Designing a nanobody against the molybdopterin synthase sulfur carrier subunit

The target is the molybdopterin synthase sulfur carrier subunit: MQQSIQIKIESFGAIEKLLPQNLSIVCPANILVKDVLDQIVTLHPECTQAMEKCACAIEDNVITRQSALNQPCTLVLLSPVAGG

The starting nanobody, numbered sequentially along its chain, is: EVQLLESGGGEVQPGGSLRLSCAASGFTFSNSRISWYRQAPGKQREWVSTIIVLDYTKYAESVKGRFTISRDNAKNTLYLQMSSLRAEDTAVYYCAKSDGSTEPARSEAGYDYWGQGTLVTVKP

Predicted complex (target, then binder):
Amino acid sequence: MQQSIQIKIESFGAIEKLLPQNLSIVCPANILVKDVLDQIVTLHPECTQAMEKCACAIEDNVITRQSALNQPCTLVLLSPVAGG
Amino acid sequence: EVQLLESGGGEVQPGGSLRLSCAASGFTFSNSRISWYRQAPGKQREWVSTIIVLDYTKYAESVKGRFTISRDNAKNTLYLQMSSLRAEDTAVYYCAKSDGSTEPARSEAGYDYWGQGTLVTVKP
């Protein structure tokens, strides 16, 4: 029996305007970050191009899209901004 | 032990500027999620701004374009540069640090350590 976890989404940079402020995804434990991002794009297709350029982080650490999420957490999307 | 100490508050005329500082110790500062909050008299504490890993920043809509959060990692100090100040900015300003929270940056519940605050008064 696979456990479900809630992943809250917080965005910084250009993608912030394209996503709701209180977005969360309920998904199975051991989900890859990549698959969470795909679900977000499905729900909010207008973010597709910005999402392709995002880095991801949990707490204070940048992580890869191949990372697995095994506990409830906030997944942080770091979208590049022009200038600086 | 984590410690946060705000300074730089004071009285200022409308349209004026102030720079707040938050001296931090007891943790690895450069990658930490640290926020400014404020509490006006009789109101709930509200989120103002956050800085996180790689110095990404976010601001409450009410302060965008007027306030700038930054940090100096060599001095372990967080700053809030405030300009174009208005009467509604009058509040006690706090810095706050998250310690492994699962909450988003703008959620007060995600912050475990708080400074004592510094008072900013914008005169009518």

All structures and outcomes here are computed predictions, with no affinity measurements behind them.

What happens with R33K and Y56E, given that binder Arg33 pairs with target Glu10 and binder Tyr56 rests against target Phe12, Leu78 and Ser79? The variant is a poorer predicted binder, so the starting sequence remains the working design. Lys33 keeps a backbone hydrogen bond to target Asp60 but lacks the salt bridge, and Glu56 misses Ser79. Either loss could matter.

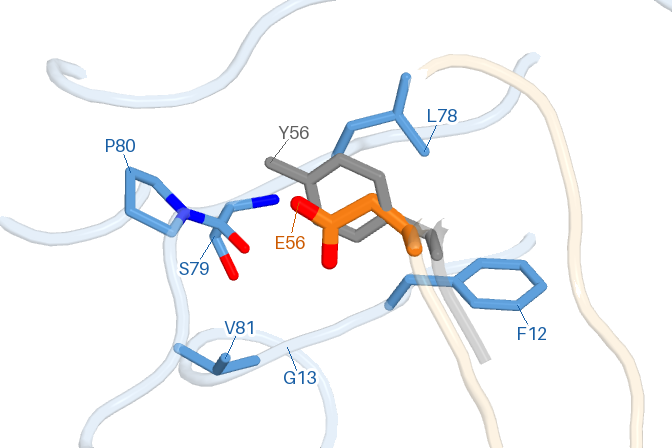
Y56E is shown near target Phe12, Leu78 and Ser79, with the old side chain gray, the new one orange and target residues blue. These views use one predicted model apiece and draw its polar contacts as dashes; a bond that most other predictions lack is treated as absent in the text.

How does Y56I fare at that same patch, together with N31S, where the binder only grazes target Asp60? Predicted binding is far worse, and the pair is dropped. No reliable bound arrangement emerges, so contacts cannot tell us why.

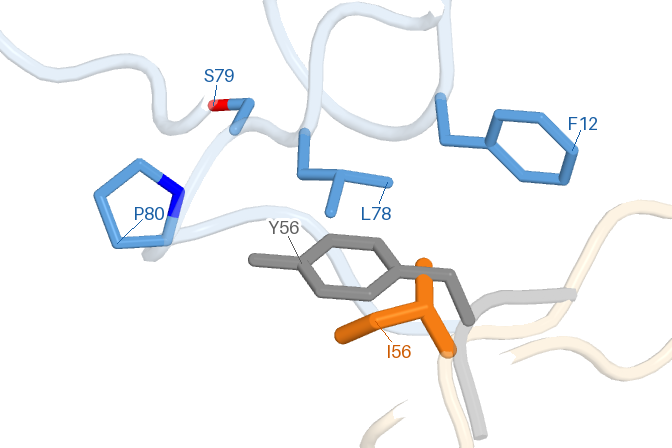
Y56I is shown beside target Phe12, Leu78, Ser79 and Pro80.

What about F29G, P104S and A105Y? Binder Phe29 has no lasting target contact, Pro104 leans on target Lys8, and the Ala105 backbone hydrogen-bonds to target Glu10. Together the edits are predicted to be harmful and are set aside. Ser104 bonds to Glu10 and Tyr105 reaches target Phe12, but binder Lys58 loses its salt bridge to Glu10, and binder Glu103 its bridge to Lys8. Losses elsewhere may outweigh the local gains.

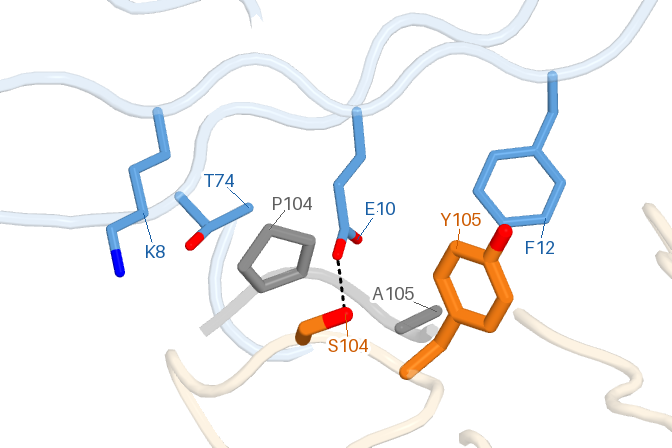
A105Y and P104S appear with target Lys8, Glu10, Phe12 and Thr74.

Binder Arg33 meets target Glu10 and Asp60, while binder Thr102 meets target Cys73 and Thr74, so what do R33Y and T102N do? They give a much poorer predicted binder, and the working design stands. Without a trustworthy pose or separate tests, neither edit can be singled out.

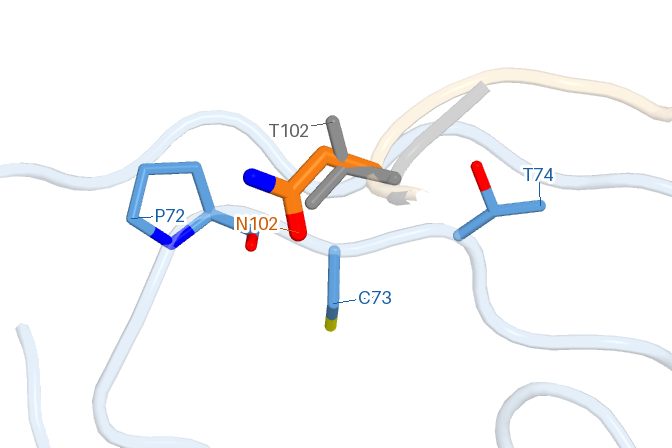
T102N appears beside target Pro72, Cys73 and Thr74.

What follows from Y56N, T102L and P104T, at binder positions facing target Phe12, Cys73 and Lys8 respectively? The variant is predicted to bind worse and is discarded. Leu102 gains a backbone bond to Lys8, but Thr104 trades Lys8 for target Glu10, and Asn56 loses target Ser79. Removing the broad ring at 56 is one plausible cost.

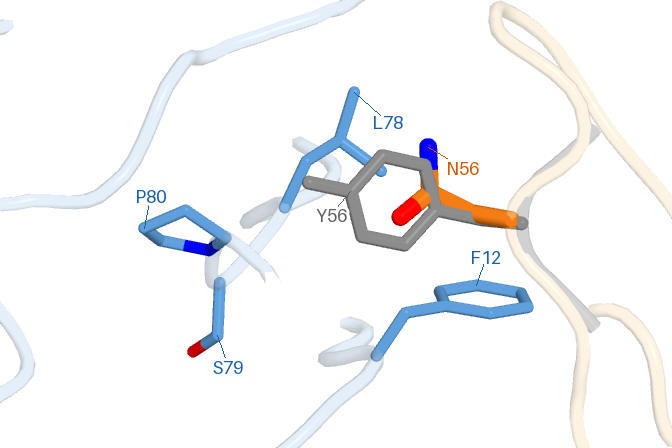
Y56N is drawn with target Phe12, Leu78, Ser79 and Pro80.

What if T102N comes with P104R, replacing the binder proline that lies against target Lys8? This is a better predicted binder and becomes the working design. Within the binder's CDR3 loop, Asn102 adds a hydrogen bond to the backbone of target Pro72. Arg104 lies along target Lys8, Glu10 and Asn22, bonding to Ser24 and the backbones of Ile9 and Leu23. Arginine's length and hydrogen-bond donors probably suit these backbone oxygens, though both edits may contribute.

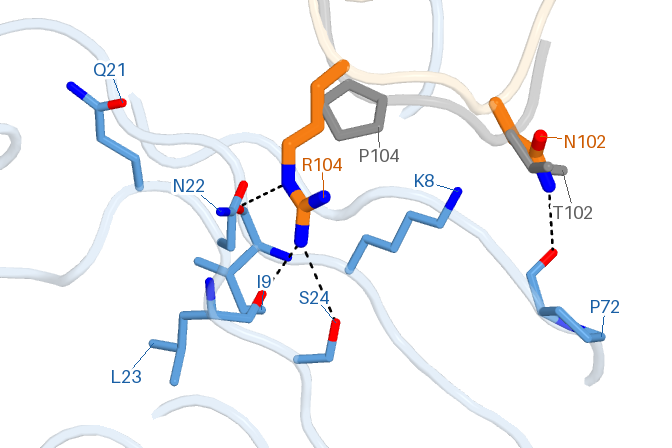
P104R and T102N are drawn with target Lys8, Ile9, Asn22, Leu23, Ser24 and Pro72.

In CDR2, binder Ile52 and Lys58 both touch target Phe12, and Lys58 also engages target Glu10, Ser11 and Glu16. How do I52W and K58H fare? They are predicted to be very harmful and are rejected, with no dependable pose to inspect. Tryptophan may crowd the site, while histidine lacks lysine's reach and reliable positive charge.

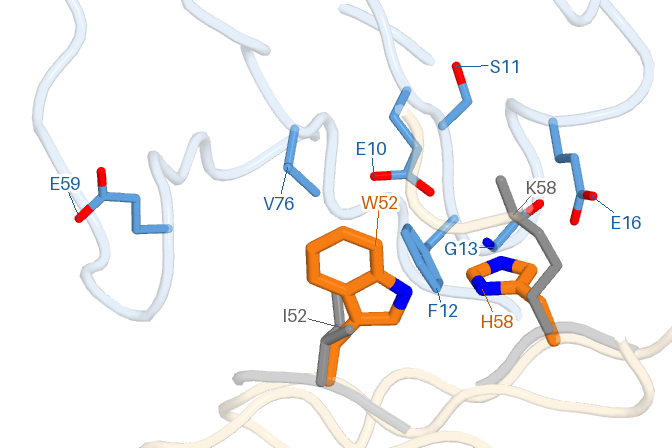
K58H and I52W are overlaid on the working design's pose near target Glu10, Ser11, Phe12 and Glu16.

And I52V, E103D and D112S, where binder Ile52 touches target Phe12, Glu103 pairs with target Lys8, and Asp112 has no persistent partner? The set is predicted to be helpful and is carried forward. The shorter Val52 and Asp103 keep the same contacts, and Ser112 gains none, so the contacts leave this improvement unexplained.

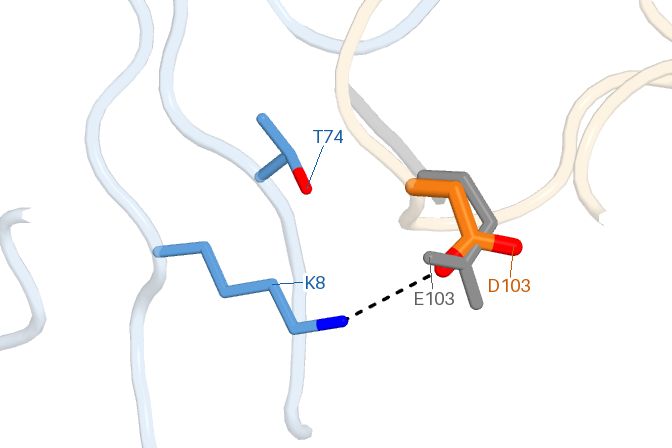
E103D is shown with target Lys8 and Thr74.

What do tyrosines do in R33Y and V53Y, where both old binder residues contact target Asp60 and Val53 also touches target Leu78? The variant is predicted to bind far worse and is dropped. It cannot be placed convincingly on the target. Both trials containing R33Y end this way, suggesting that a bulky ring fits poorly there, although that edit is never tested alone.

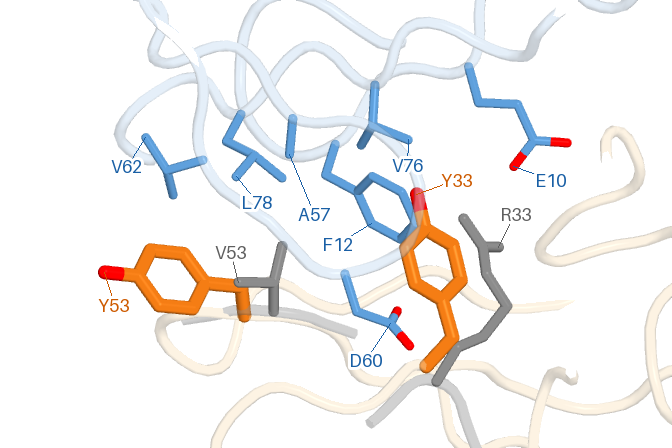
R33Y and V53Y appear among target Glu10, Phe12, Asp60, Val62 and Leu78.

What about N31K, K58W and G100H? Binder Asn31 and Gly100 merely brush target Asp60 and Glu59, whereas binder Lys58 forms a salt bridge with target Glu10. The result is a far poorer predicted binder, and nothing is kept. Again there is no credible pose, but losing a positive charge beside target glutamates is a possible cause shared with K58H.

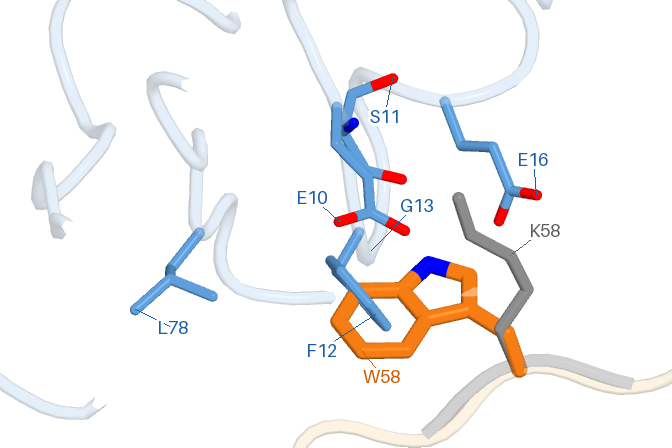
K58W is overlaid on the working design's pose near target Glu10, Ser11, Phe12 and Glu16.

What happens when V52I, D103E and R104P restore the starting residues at binder positions facing target Phe12, Lys8 and the stretch around Leu23? Predicted binding is worse, so the working design holds. Ile52 and Glu103 keep their partners, but Pro104 only skims target Glu10 and Thr74, and binder Asn102 loses its bond to target Pro72. The missing arginine network seems the likeliest reason.

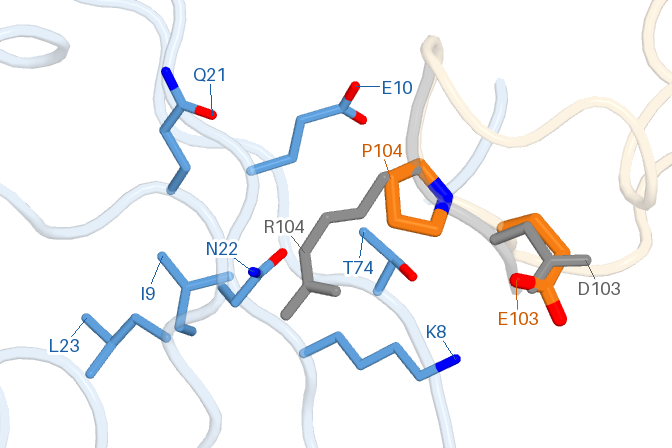
R104P and D103E are shown with target Lys8, Ile9, Glu10, Leu23 and Thr74.

Binder Asp99 has no stable target contact, and binder Ala105 holds target Glu10 through its own backbone, so what do D99G and A105V bring? They make a better predicted binder, and both enter the working design. Val105 keeps the backbone bond and nestles against Glu10 and target Phe12, although binder Arg33 and Arg104 lose contact with Glu10. The added nonpolar packing may explain the gain, but D99G could share in it.

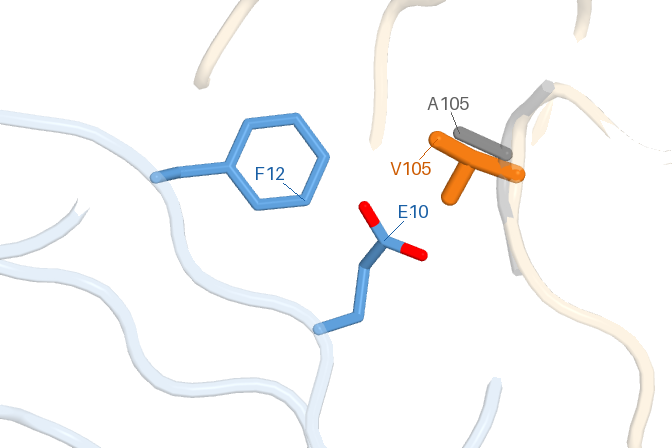
A105V is drawn beside target Glu10 and Phe12.

How about R33K, Y56F and T57D? Binder Arg33 now offers only its backbone bond to target Asp60, Tyr56 covers the patch around target Phe12, and binder Thr57 hardly reaches it. The edits are predicted to be harmless, but bring no clear gain and are not adopted. Lys33 keeps the bond, and Phe56 keeps the patch while adding target Gly13 and Pro80. The ring therefore seems more important than tyrosine's hydroxyl.

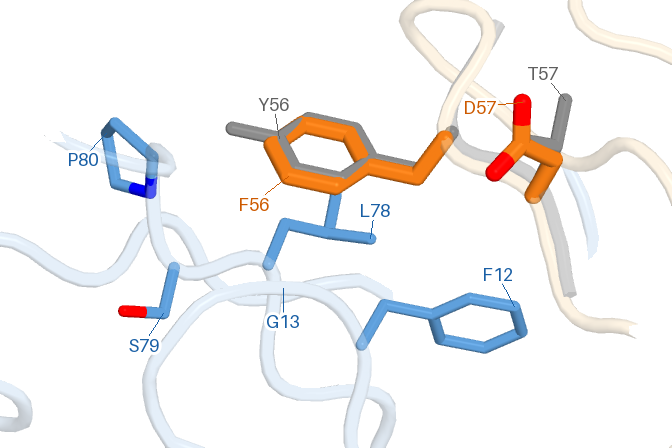
Y56F and T57D appear with target Phe12, Gly13, Leu78, Ser79 and Pro80.

What comes of D103G and V105I, with binder Asp103 paired to target Lys8 and Val105 against target Glu10 and Phe12? Predicted binding is about the same, and the working design stays. Ile105 preserves valine's contacts, Gly103 makes a backbone bond to target Thr74, and binder Arg104 gains a salt bridge to Glu10. These may compensate for the lost Lys8 pairing.

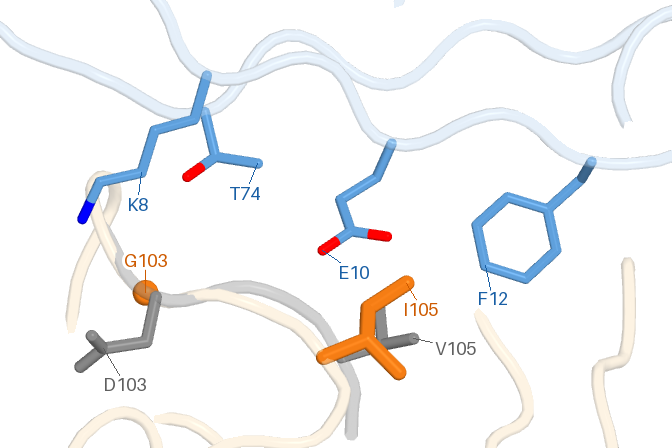
V105I and D103G are shown with target Lys8, Glu10, Phe12 and Thr74.

What do S32K and R104D do, when binder Ser32 lightly touches target Asp60 and Arg104 bonds to target Ile9, Asn22, Leu23 and Ser24? The pair is predicted to be harmful and is left behind. Lys32 settles against Asp60, but Asp104 loses arginine's bonds and puts a negative charge near target Glu10. Short reach and repulsion probably both count.

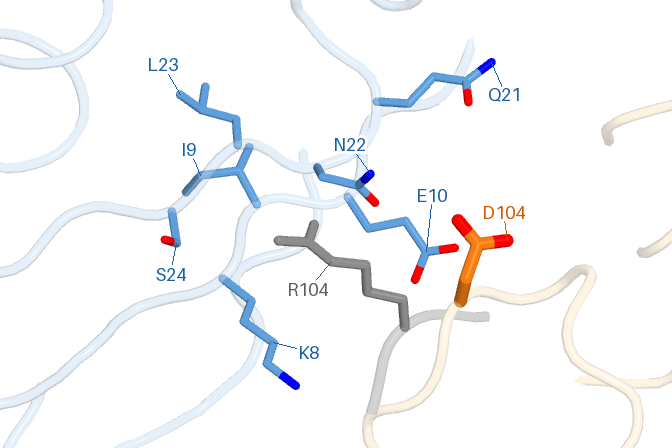
R104D is drawn among target Lys8, Ile9, Glu10, Asn22, Leu23 and Ser24.

What if R104Y replaces that arginine, alongside Y56I on the target's Phe12 patch and S101V, where the binder backbone bonds to target Glu59? This variant is predicted to bind worse and is not kept. Tyr104 retains bonds to target Asn22 and Leu23 but not Ile9 or Ser24. Ile56 loses target Ser79, and Val101 loses Glu59, so the cost may be spread across the edits.

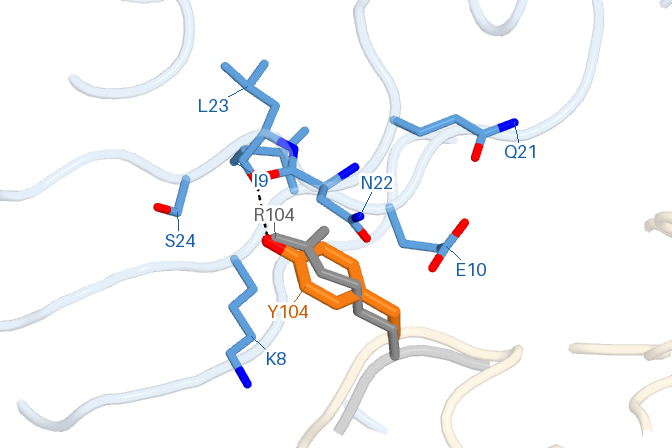
R104Y appears among target Lys8, Ile9, Glu10, Asn22, Leu23 and Ser24.

How do R104T and V105I fare, changing binder neighbors that reach target Leu23 and Phe12 respectively? They yield a much poorer predicted binder and are rejected. Thr104 scarcely meets target Glu10, and Ile105 keeps its packing but loses the backbone bond to Glu10. Since V105I is tolerated alongside D103G, losing arginine is the more likely cause.

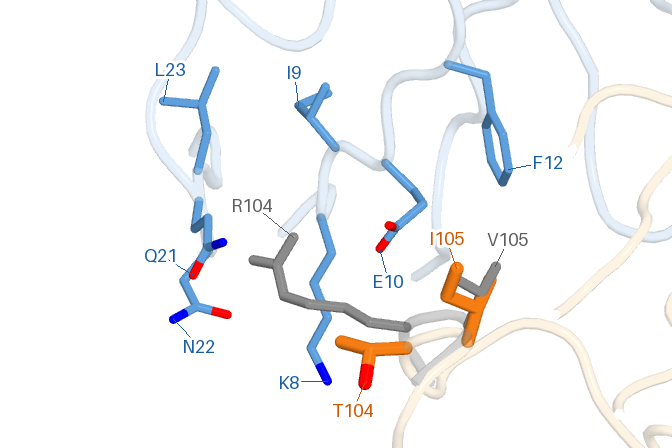
R104T and V105I are shown with target Lys8, Glu10, Phe12, Asn22 and Leu23.

The best design overall carries I52V, D99G, T102N, E103D, P104R, A105V and D112S. It is predicted to bind far better than the start, with moderate confidence in its modelled interface. Its sequence is: EVQLLESGGGEVQPGGSLRLSCAASGFTFSNSRISWYRQAPGKQREWVSTIVVLDYTKYAESVKGRFTISRDNAKNTLYLQMSSLRAEDTAVYYCAKSGGSNDRVRSEAGYSYWGQGTLVTVKP

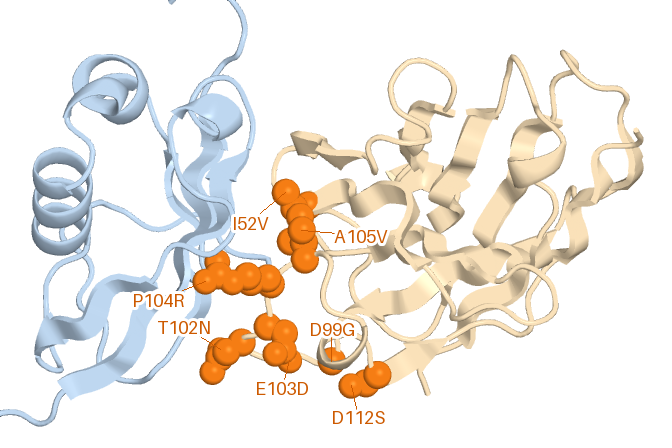
The whole final complex shows the target in pale blue and the binder in pale orange, with side chains that differ from the start as orange spheres.

So what does this target want from a binder? In CDR3, the predictions favor a long hydrogen-bond donor, arginine, at 104 to reach the target backbone around Ile9 and Leu23. They also favor a branched nonpolar residue at 105 against target Phe12, and asparagine at 102 near target Pro72. The salt bridge from binder position 103 appears replaceable.

In CDR2, they favor an aromatic ring at 56 over target Phe12 and Leu78, a compact aliphatic residue at 52, and lysine at 58 beside target Glu10 and Glu16. They argue against short or acidic residues at binder position 104, against losing the ring at 56, and against bulky rings at 33, 52, 53 or 58. Because every trial combines edits, each of these preferences remains an inference.